The binder covers the edge of a β-sheet, a neighbouring hydrophobic patch and the polar loops around them on a DUF1214 domain-containing protein from Pseudomonadota. All structures and effects on binding described here come from computational prediction, not from laboratory measurement.

Target sequence: MTDDPATQYLMALADNNGNLLEAGKLYKLDVPAQMPVKQFWALTVYDRATNAFIYSDSNRTTLSSYDLDSMKKNADGSVTLYVGPKAPEGLASNWIPTEGRRPLPAMRLYGPTEALNNKTFKLPDFQLA

Starting minibinder, 63 residues: QNYWYYFDDDPKTKKRMIKFLKENGISTSGKDSERLFVPIAEYLEEKGMSLEEIVKILAEILN

Structure prediction before any mutation:
Amino acid sequence: MTDDPATQYLMALADNNGNLLEAGKLYKLDVPAQMPVKQFWALTVYDRATNAFIYSDSNRTTLSSYDLDSMKKNADGSVTLYVGPKAPEGLASNWIPTEGRRPLPAMRLYGPTEALNNKTFKLPDFQLA
Amino acid sequence: QNYWYYFDDDPKTKKRMIKFLKENGISTSGKDSERLFVPIAEYLEEKGMSLEEIVKILAEILN
Repeated sequence: MTDDPATQYLMALADNNGNLLEAGKLYKLDVPAQMPVKQFWALTVYDRATNAFIYSDSNRTTLSSYDLDSMKKNADGSVTLYVGPKAPEGLASNWIPTEGRRPLPAMRLYGPTEALNNKTFKLPDFQLA
Repeated sequence: QNYWYYFDDDPKTKKRMIKFLKENGISTSGKDSERLFVPIAEYLEEKGMSLEEIVKILAEILN
């Protein structure tokens, strides 16, 4: 459900090297401690081939700022999220499974601040982990 | 360096995506904005466009 007014959507096709996101690869995303949202952020990963959720044993399709207390945090307060077929060791809390499917990640920013609207904030790209 | 494609839930953005898909003979099925993005990207990849070209076209449609 994505009908909230004042929601900004970011969609990723490629990693930081300009390569299209691939099935079977493990990607990481560094989410800064200070995201440009008044409300919350949420990363959802869809199956690019079907435009639908990816069903998995955990059924985790989304990680959000509401999950931060359950995540492993970096020393500076940022979090690294993982998207791929298997969680890195000890990092299942920070991982969205792809089940070998080609990922289509969507970052939703609820209540975006001016830094997002004037594009002075830039979310880092996905990287191969 | 930045490969995130920005858009909002503005109905004008949705209309632009639908217009692009219809002009290229691709069914829209009445999907939300996130689901319309994929058919556009797939069409451009199938035409053999480079990632740079795809980003440029998507930016025009989405912004």

Binder residues Y5 and F7 lie in a strand that pairs with the backbone of target M11 and Y9. Just before it, binder W4 nestles among hydrophobic side chains, including target L10, L29, M107 and F126. The binder's second helix crosses target M11, L13 and L104, with salt bridges from binder E34 to target R108 and from binder E45 to target R48. Below, residues belong to the binder unless marked as the target's. Each candidate is made from, and compared with, the best design so far, called the incumbent.

## Candidate 1: V38→I/E42→N

In the second helix, V38 rests against target R48, N51 and L104, while E42 grazes target R48 and A49. The model predicts greatly improved binding for this pair, which becomes the incumbent.

I38 additionally reaches target Y46, and N42 hydrogen-bonds to both the backbone and side chain of target R48. Fuller packing and a well-placed amide may both contribute.

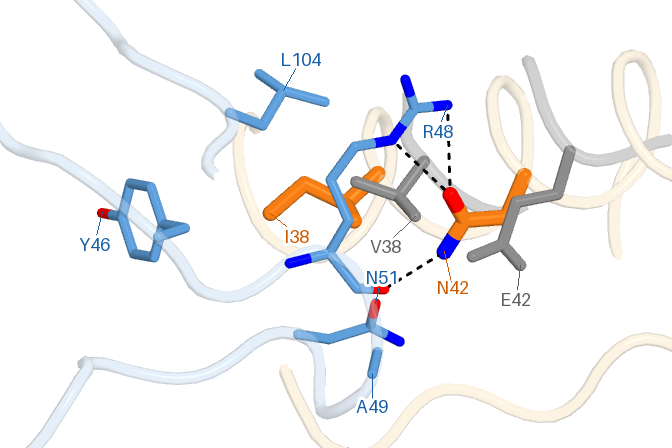
V38→I/E42→N beside target Y46, R48, N51 and L104, with old side chains gray, new ones orange and target residues blue. Only one of the repeated predictions is pictured each time, with dashes for its possible hydrogen bonds; the discussion ignores those that don't recur across predictions.

## Candidate 2: A41→K/L51→I

A41, in the second helix, lightly touches target L13 and R48; L51, in the third, lies against target L13 and G18. This binder is predicted to bind far more weakly than the incumbent.

The model cannot place it reliably. Lysine might crowd the interface or repel target R48, but neither edit is tested alone.

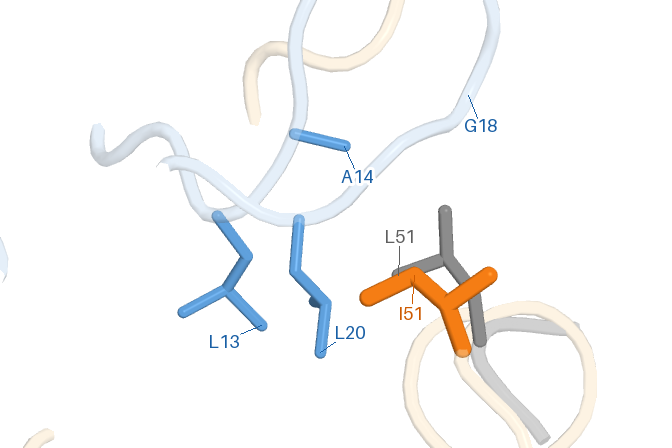
L51→I near target L13, A14, G18 and L20.

## Candidate 3: Q1→S/Y3→H/D8→G/S33→Y

In the opening loop, Q1 brushes target D125 and Y3 covers target A14, N16, G18 and D125. Strand residue D8 hydrogen-bonds to target Q8, and helical S33 meets target Y9. Bearing these edits, the binder is expected to bind less strongly.

S1 and H3 preserve the old contacts, whereas G8 and Y33 hold none steadily, and E34 loses packing against target M11 and Y46. Flexible glycine and bulky tyrosine are plausible causes.

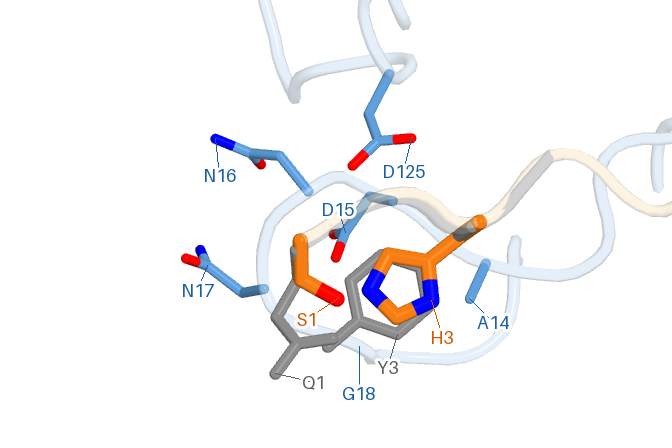
Y3→H and Q1→S with target A14, N16, G18 and D125.

## Candidate 4: I38→V/L51→F

I38 contacts target Y46, R48, N51 and L104, and L51 contacts target L13 and G18. The modelled complex is likely much looser than the incumbent's.

V38 retains only target L104, F51 moves to target N19 and L20, and N42 loses its bond to the backbone of target R48. A shorter side chain in one helix and a bulkier one in the next may together unseat the binder.

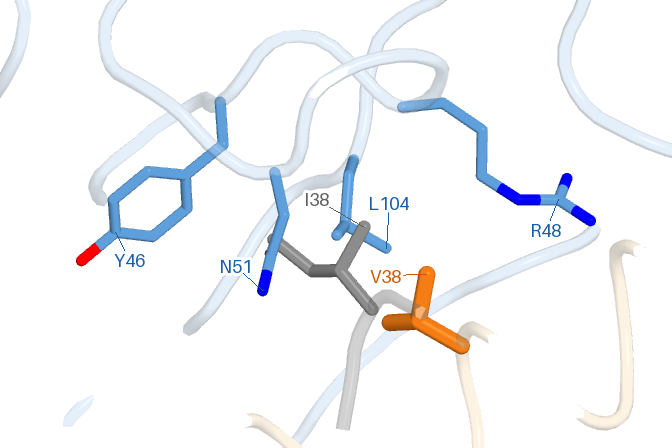
I38→V among target Y46, R48, N51 and L104.

## Candidate 5: F37→R/E45→Q

In the second helix, F37 covers target M11, L13 and L104, while E45 touches target L20 and forms salt bridges with target R48 and R102. According to the model, these edits likely diminish binding sharply.

No dependable pose emerges. Putting a charge on a hydrophobic patch and removing the arginines' acidic partner could each be costly.

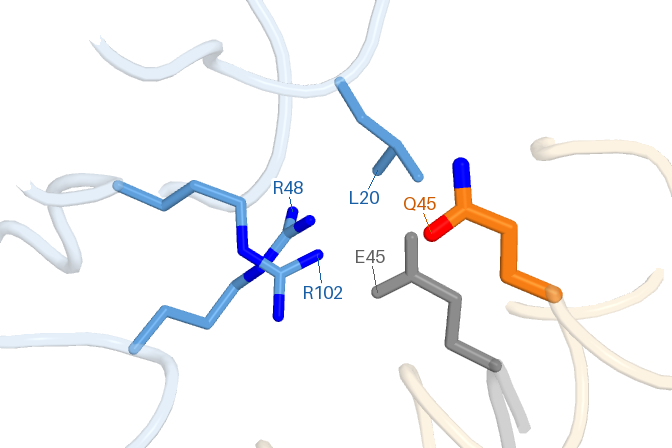
E45→Q beside target L20, R48 and R102.

## Candidate 6: W4→M

W4 fills its hydrophobic pocket and hydrogen-bonds to the backbone of target P124. The model indicates essentially unaltered binding, and the incumbent keeps W4.

M4 leaves the pocket, pairing with the backbone of target M11 and touching target L13. These are Y5's contacts in the starting design, suggesting a shift in strand register. The contacts do not explain why this costs so little.

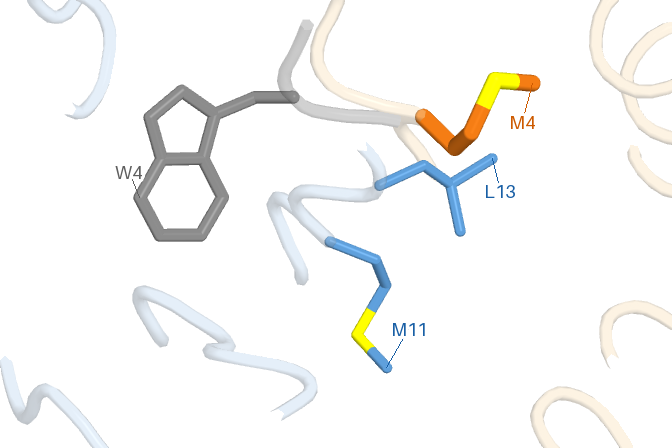
W4→M near target M11 and L13, with the old binder superimposed on the new pose.

## Candidate 7: I38→Y

I38 sits between target Y46, R48, N51 and L104. With tyrosine there, the binder is computed to bind more weakly than the incumbent.

Y38 gains target M11 but gives up target R48, and neighbouring F37 loses target L13 and L104. The ring probably takes up room that F37 needs.

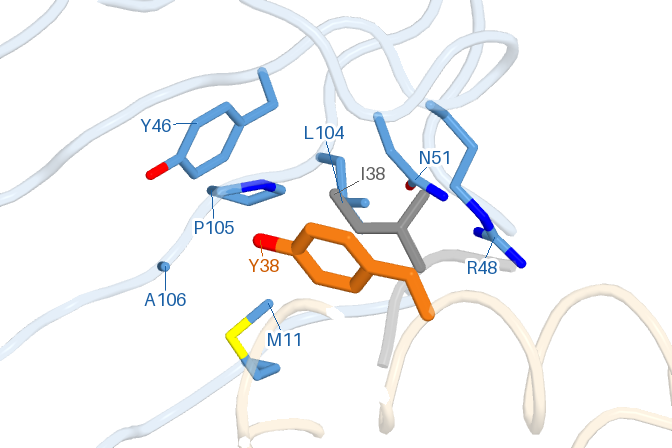
I38→Y among target M11, Y46, R48, N51 and L104.

## Candidate 8: I54→W

I54, in the third helix, only skims target L13. Bearing tryptophan, the binder is predicted to hold the target less strongly.

W54 reaches target L13 and L20, but L51 loses target L13 and I38 loses target Y46. The large ring appears to win its contacts at the expense of existing ones.

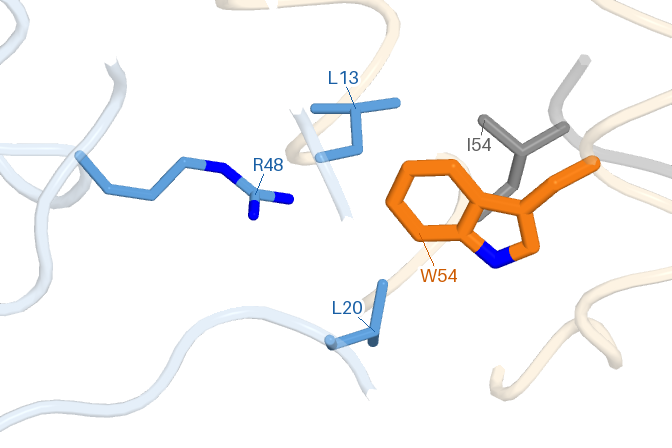
I54→W near target L13, L20 and R48.

## Candidate 9: P39→Y/E45→R

P39, in the second helix, grazes target N51, and E45 pairs with target R48 and R102. The predicted complex is looser than the incumbent's.

Y39 leans on target N51. R45 hydrogen-bonds to the backbone of target A12 and L13, but brings positive charge close to target R48. Exchanging salt bridges for repulsion likely outweighs the new bonds, although Y39 may also matter.

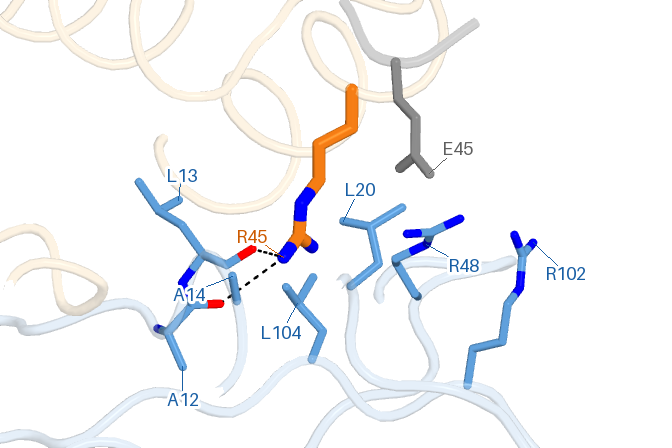
E45→R with target A12, L13, L20, R48 and R102.

## Candidate 10: N42→Q

N42 hydrogen-bonds to the backbone and side chain of target R48. By the model's account, lengthening it to glutamine likely diminishes binding.

Q42 bonds to target N51 instead, while E34 and F37 lose some packing. Because both side chains end in an amide, reach seems to be what matters: the shorter one fits target R48.

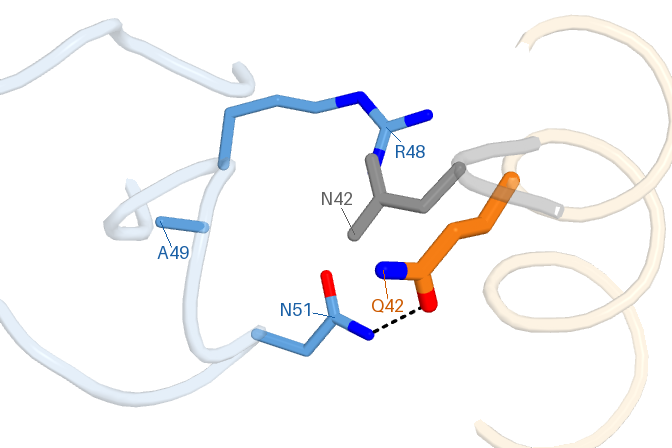
N42→Q beside target R48, A49 and N51.

## Candidate 11: D9→K/E34→Q/I38→R/L51→F

D9, just past the strand, hydrogen-bonds to target T7 and Y9, and E34 pairs with target R108. I38 lies against target Y46, R48, N51 and L104, and L51 against target L13 and G18. The model predicts severely impaired binding.

The binder's position is too uncertain to assign contacts. Removing acids while adding bases plausibly suits this arginine-bearing surface poorly.

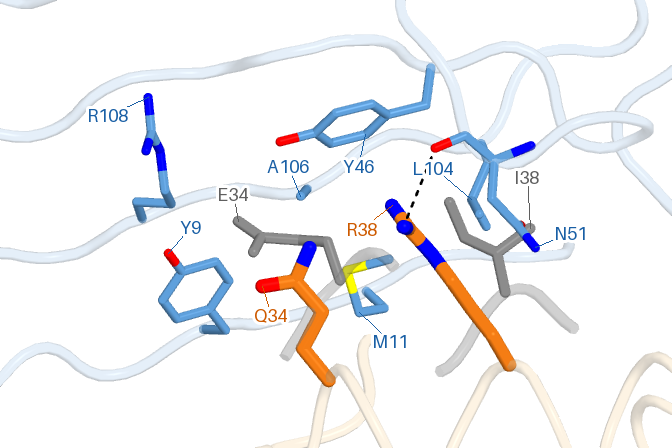
I38→R and E34→Q with target Y9, M11, Y46, L104 and R108.

## Candidate 12: F7→D/F37→W/P39→Y/L58→Q

F7 rests on target Y9 and M11, and F37 on target M11, L13 and L104. P39 brushes target N51, and third-helix L58 brushes target L13. This binder is expected to bind more weakly than the incumbent.

D7 keeps the strand pairing but loses packing against target Y9, and W37 retains only target M11. Y39 settles against target N51, while Q58 remains peripheral. Poorer hydrophobic coverage is a likely cause.

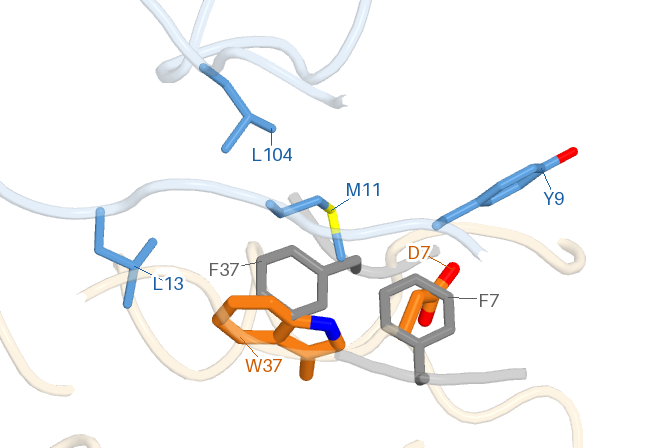
F7→D and F37→W near target Y9, M11, L13 and L104.

## Candidate 13: Y3→F/D8→N/P39→D/L51→F

Y3 and L51 both touch the target loop around G18, D8 bonds to target Q8, and P39 skims target N51. Carrying these edits, the binder is modelled as binding less strongly.

F3 trades target A14 for N17, N8 keeps its bond, D39 bonds to target N51, and F51 shifts to target A14. E34, F37 and I38 all lose some packing, so the second helix may sit less snugly.

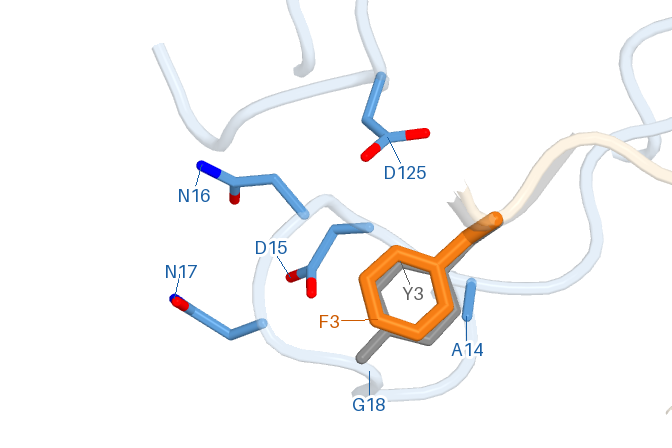
Y3→F beside target A14, N16, N17, G18 and D125.

## Candidate 14: V55→S

V55, in the third helix, has no lasting contact with the target. The modelled complex with serine is likely much tighter, and this candidate becomes the incumbent.

S55 has no lasting contact either. Elsewhere, the F7 backbone gains a hydrogen bond to target Q8, and A41 settles against target L13. The helices may adjust slightly, but the contacts do not account for so large a gain.

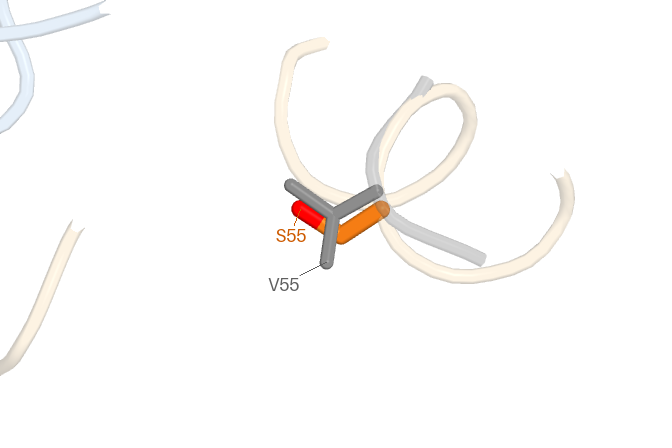
V55→S, with no target residue near enough to be drawn.

## Candidate 15: N2→Y/Y3→H/Y6→Q/R35→Q

N2 bonds to the backbone of target L123, and Y3 covers target A14, N16, G18 and D125. Strand residue Y6 meets target L10 and L116, and helical R35 touches target A52. The model suggests that these edits enhance binding, and they are carried forward.

Y2 lies against target K122 and L123. H3 adds hydrogen bonds to target D125 and the backbone of target D15. Q6 keeps the old packing, reaches target K119, and bonds to target Q8 and the backbone of target L116. Q35 makes no stable contact. The richer polar network probably helps, but no edit can claim the credit; H3 also appears in candidate 3, which fares worse.

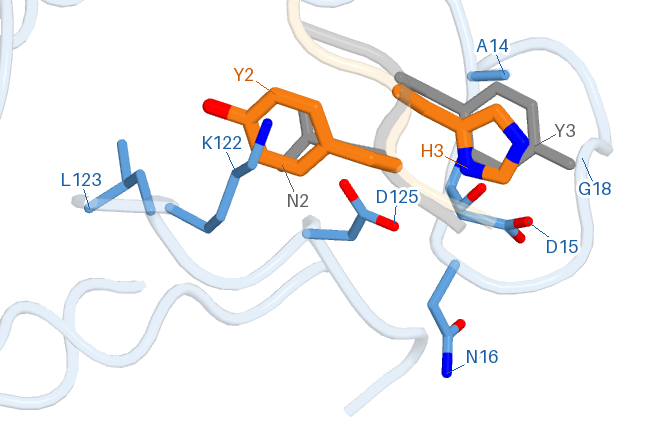
Y3→H and N2→Y with target D15, K122, L123 and D125.

## Candidate 16: Y5→F/L51→Y

Y5 pairs with the backbone of target M11 and touches target L13, while L51 now rests on target A14 and G18. The model reports roughly unaltered binding, so the incumbent stays.

F5 adds packing against target M11 and Y51 against target L20, but H3 loses its contacts with target A14, D15 and G18. Gains and losses may cancel.

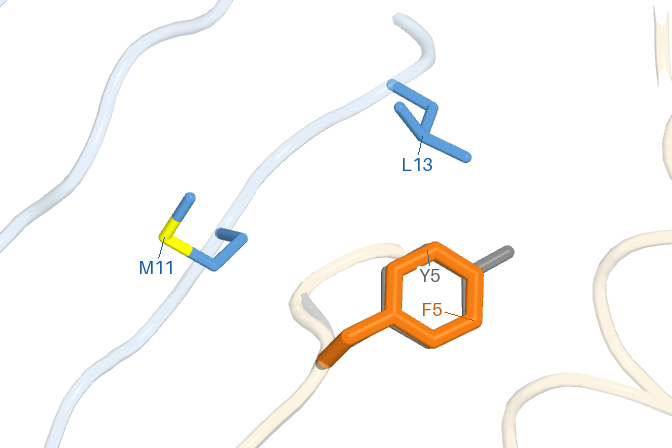
Y5→F beside target M11 and L13.

## Candidate 17: Y5→F

Here the only change is removal of the hydroxyl from Y5, which contacts target M11 and L13. This binder is predicted to bind more weakly than the incumbent.

F5 keeps the same contacts, so these do not explain the decline, though W4 and E34 each lose hydrogen bonding and Q6 leaves target K119. The comparison suggests that Y51 offsets the cost of F5 in candidate 16.

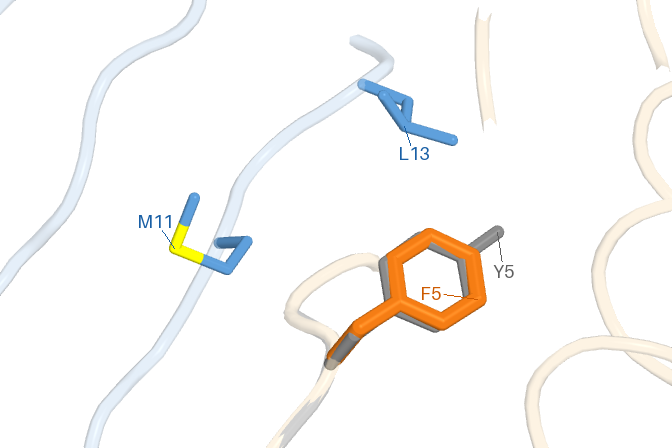
Y5→F alone, with target M11 and L13.

## The resulting design

Candidate 15 is the best overall, with predicted binding far stronger than the starting design's. It carries N2→Y/Y3→H/Y6→Q/R35→Q/V38→I/E42→N/V55→S.

Final sequence: QYHWYQFDDDPKTKKRMIKFLKENGISTSGKDSEQLFIPIANYLEEKGMSLEEISKILAEILN

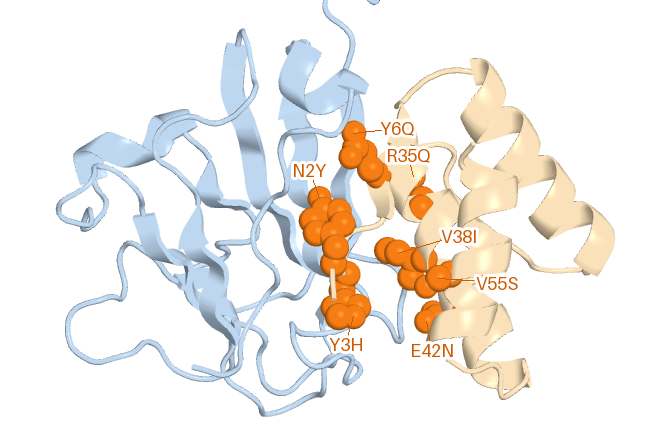
The final complex, with the target pale blue, the binder pale orange and side chains that differ from the start as orange spheres.

The predictions favor a binder strand paired along target T7, Y9 and M11, with tyrosine at position 5 and probably an aromatic ring at 7. Y2, H3 and Q6 are favored as part of a group that adds packing and hydrogen bonds around this strand. W4 fills a hydrophobic pocket, although methionine is tolerated in a different arrangement.

On the second helix, they favor closely fitting hydrophobic side chains, F37 and I38, a short amide at 42 for target R48, and acids at 34 and 45 facing the target's arginines. Serine is preferred to valine at 55, for reasons that remain unclear.

They disfavor extra bulk at 38 or 54 and extra length at 42. Positive charge on the contact face of the second helix and phenylalanine at 51 also look best avoided, though that evidence comes only from combined edits.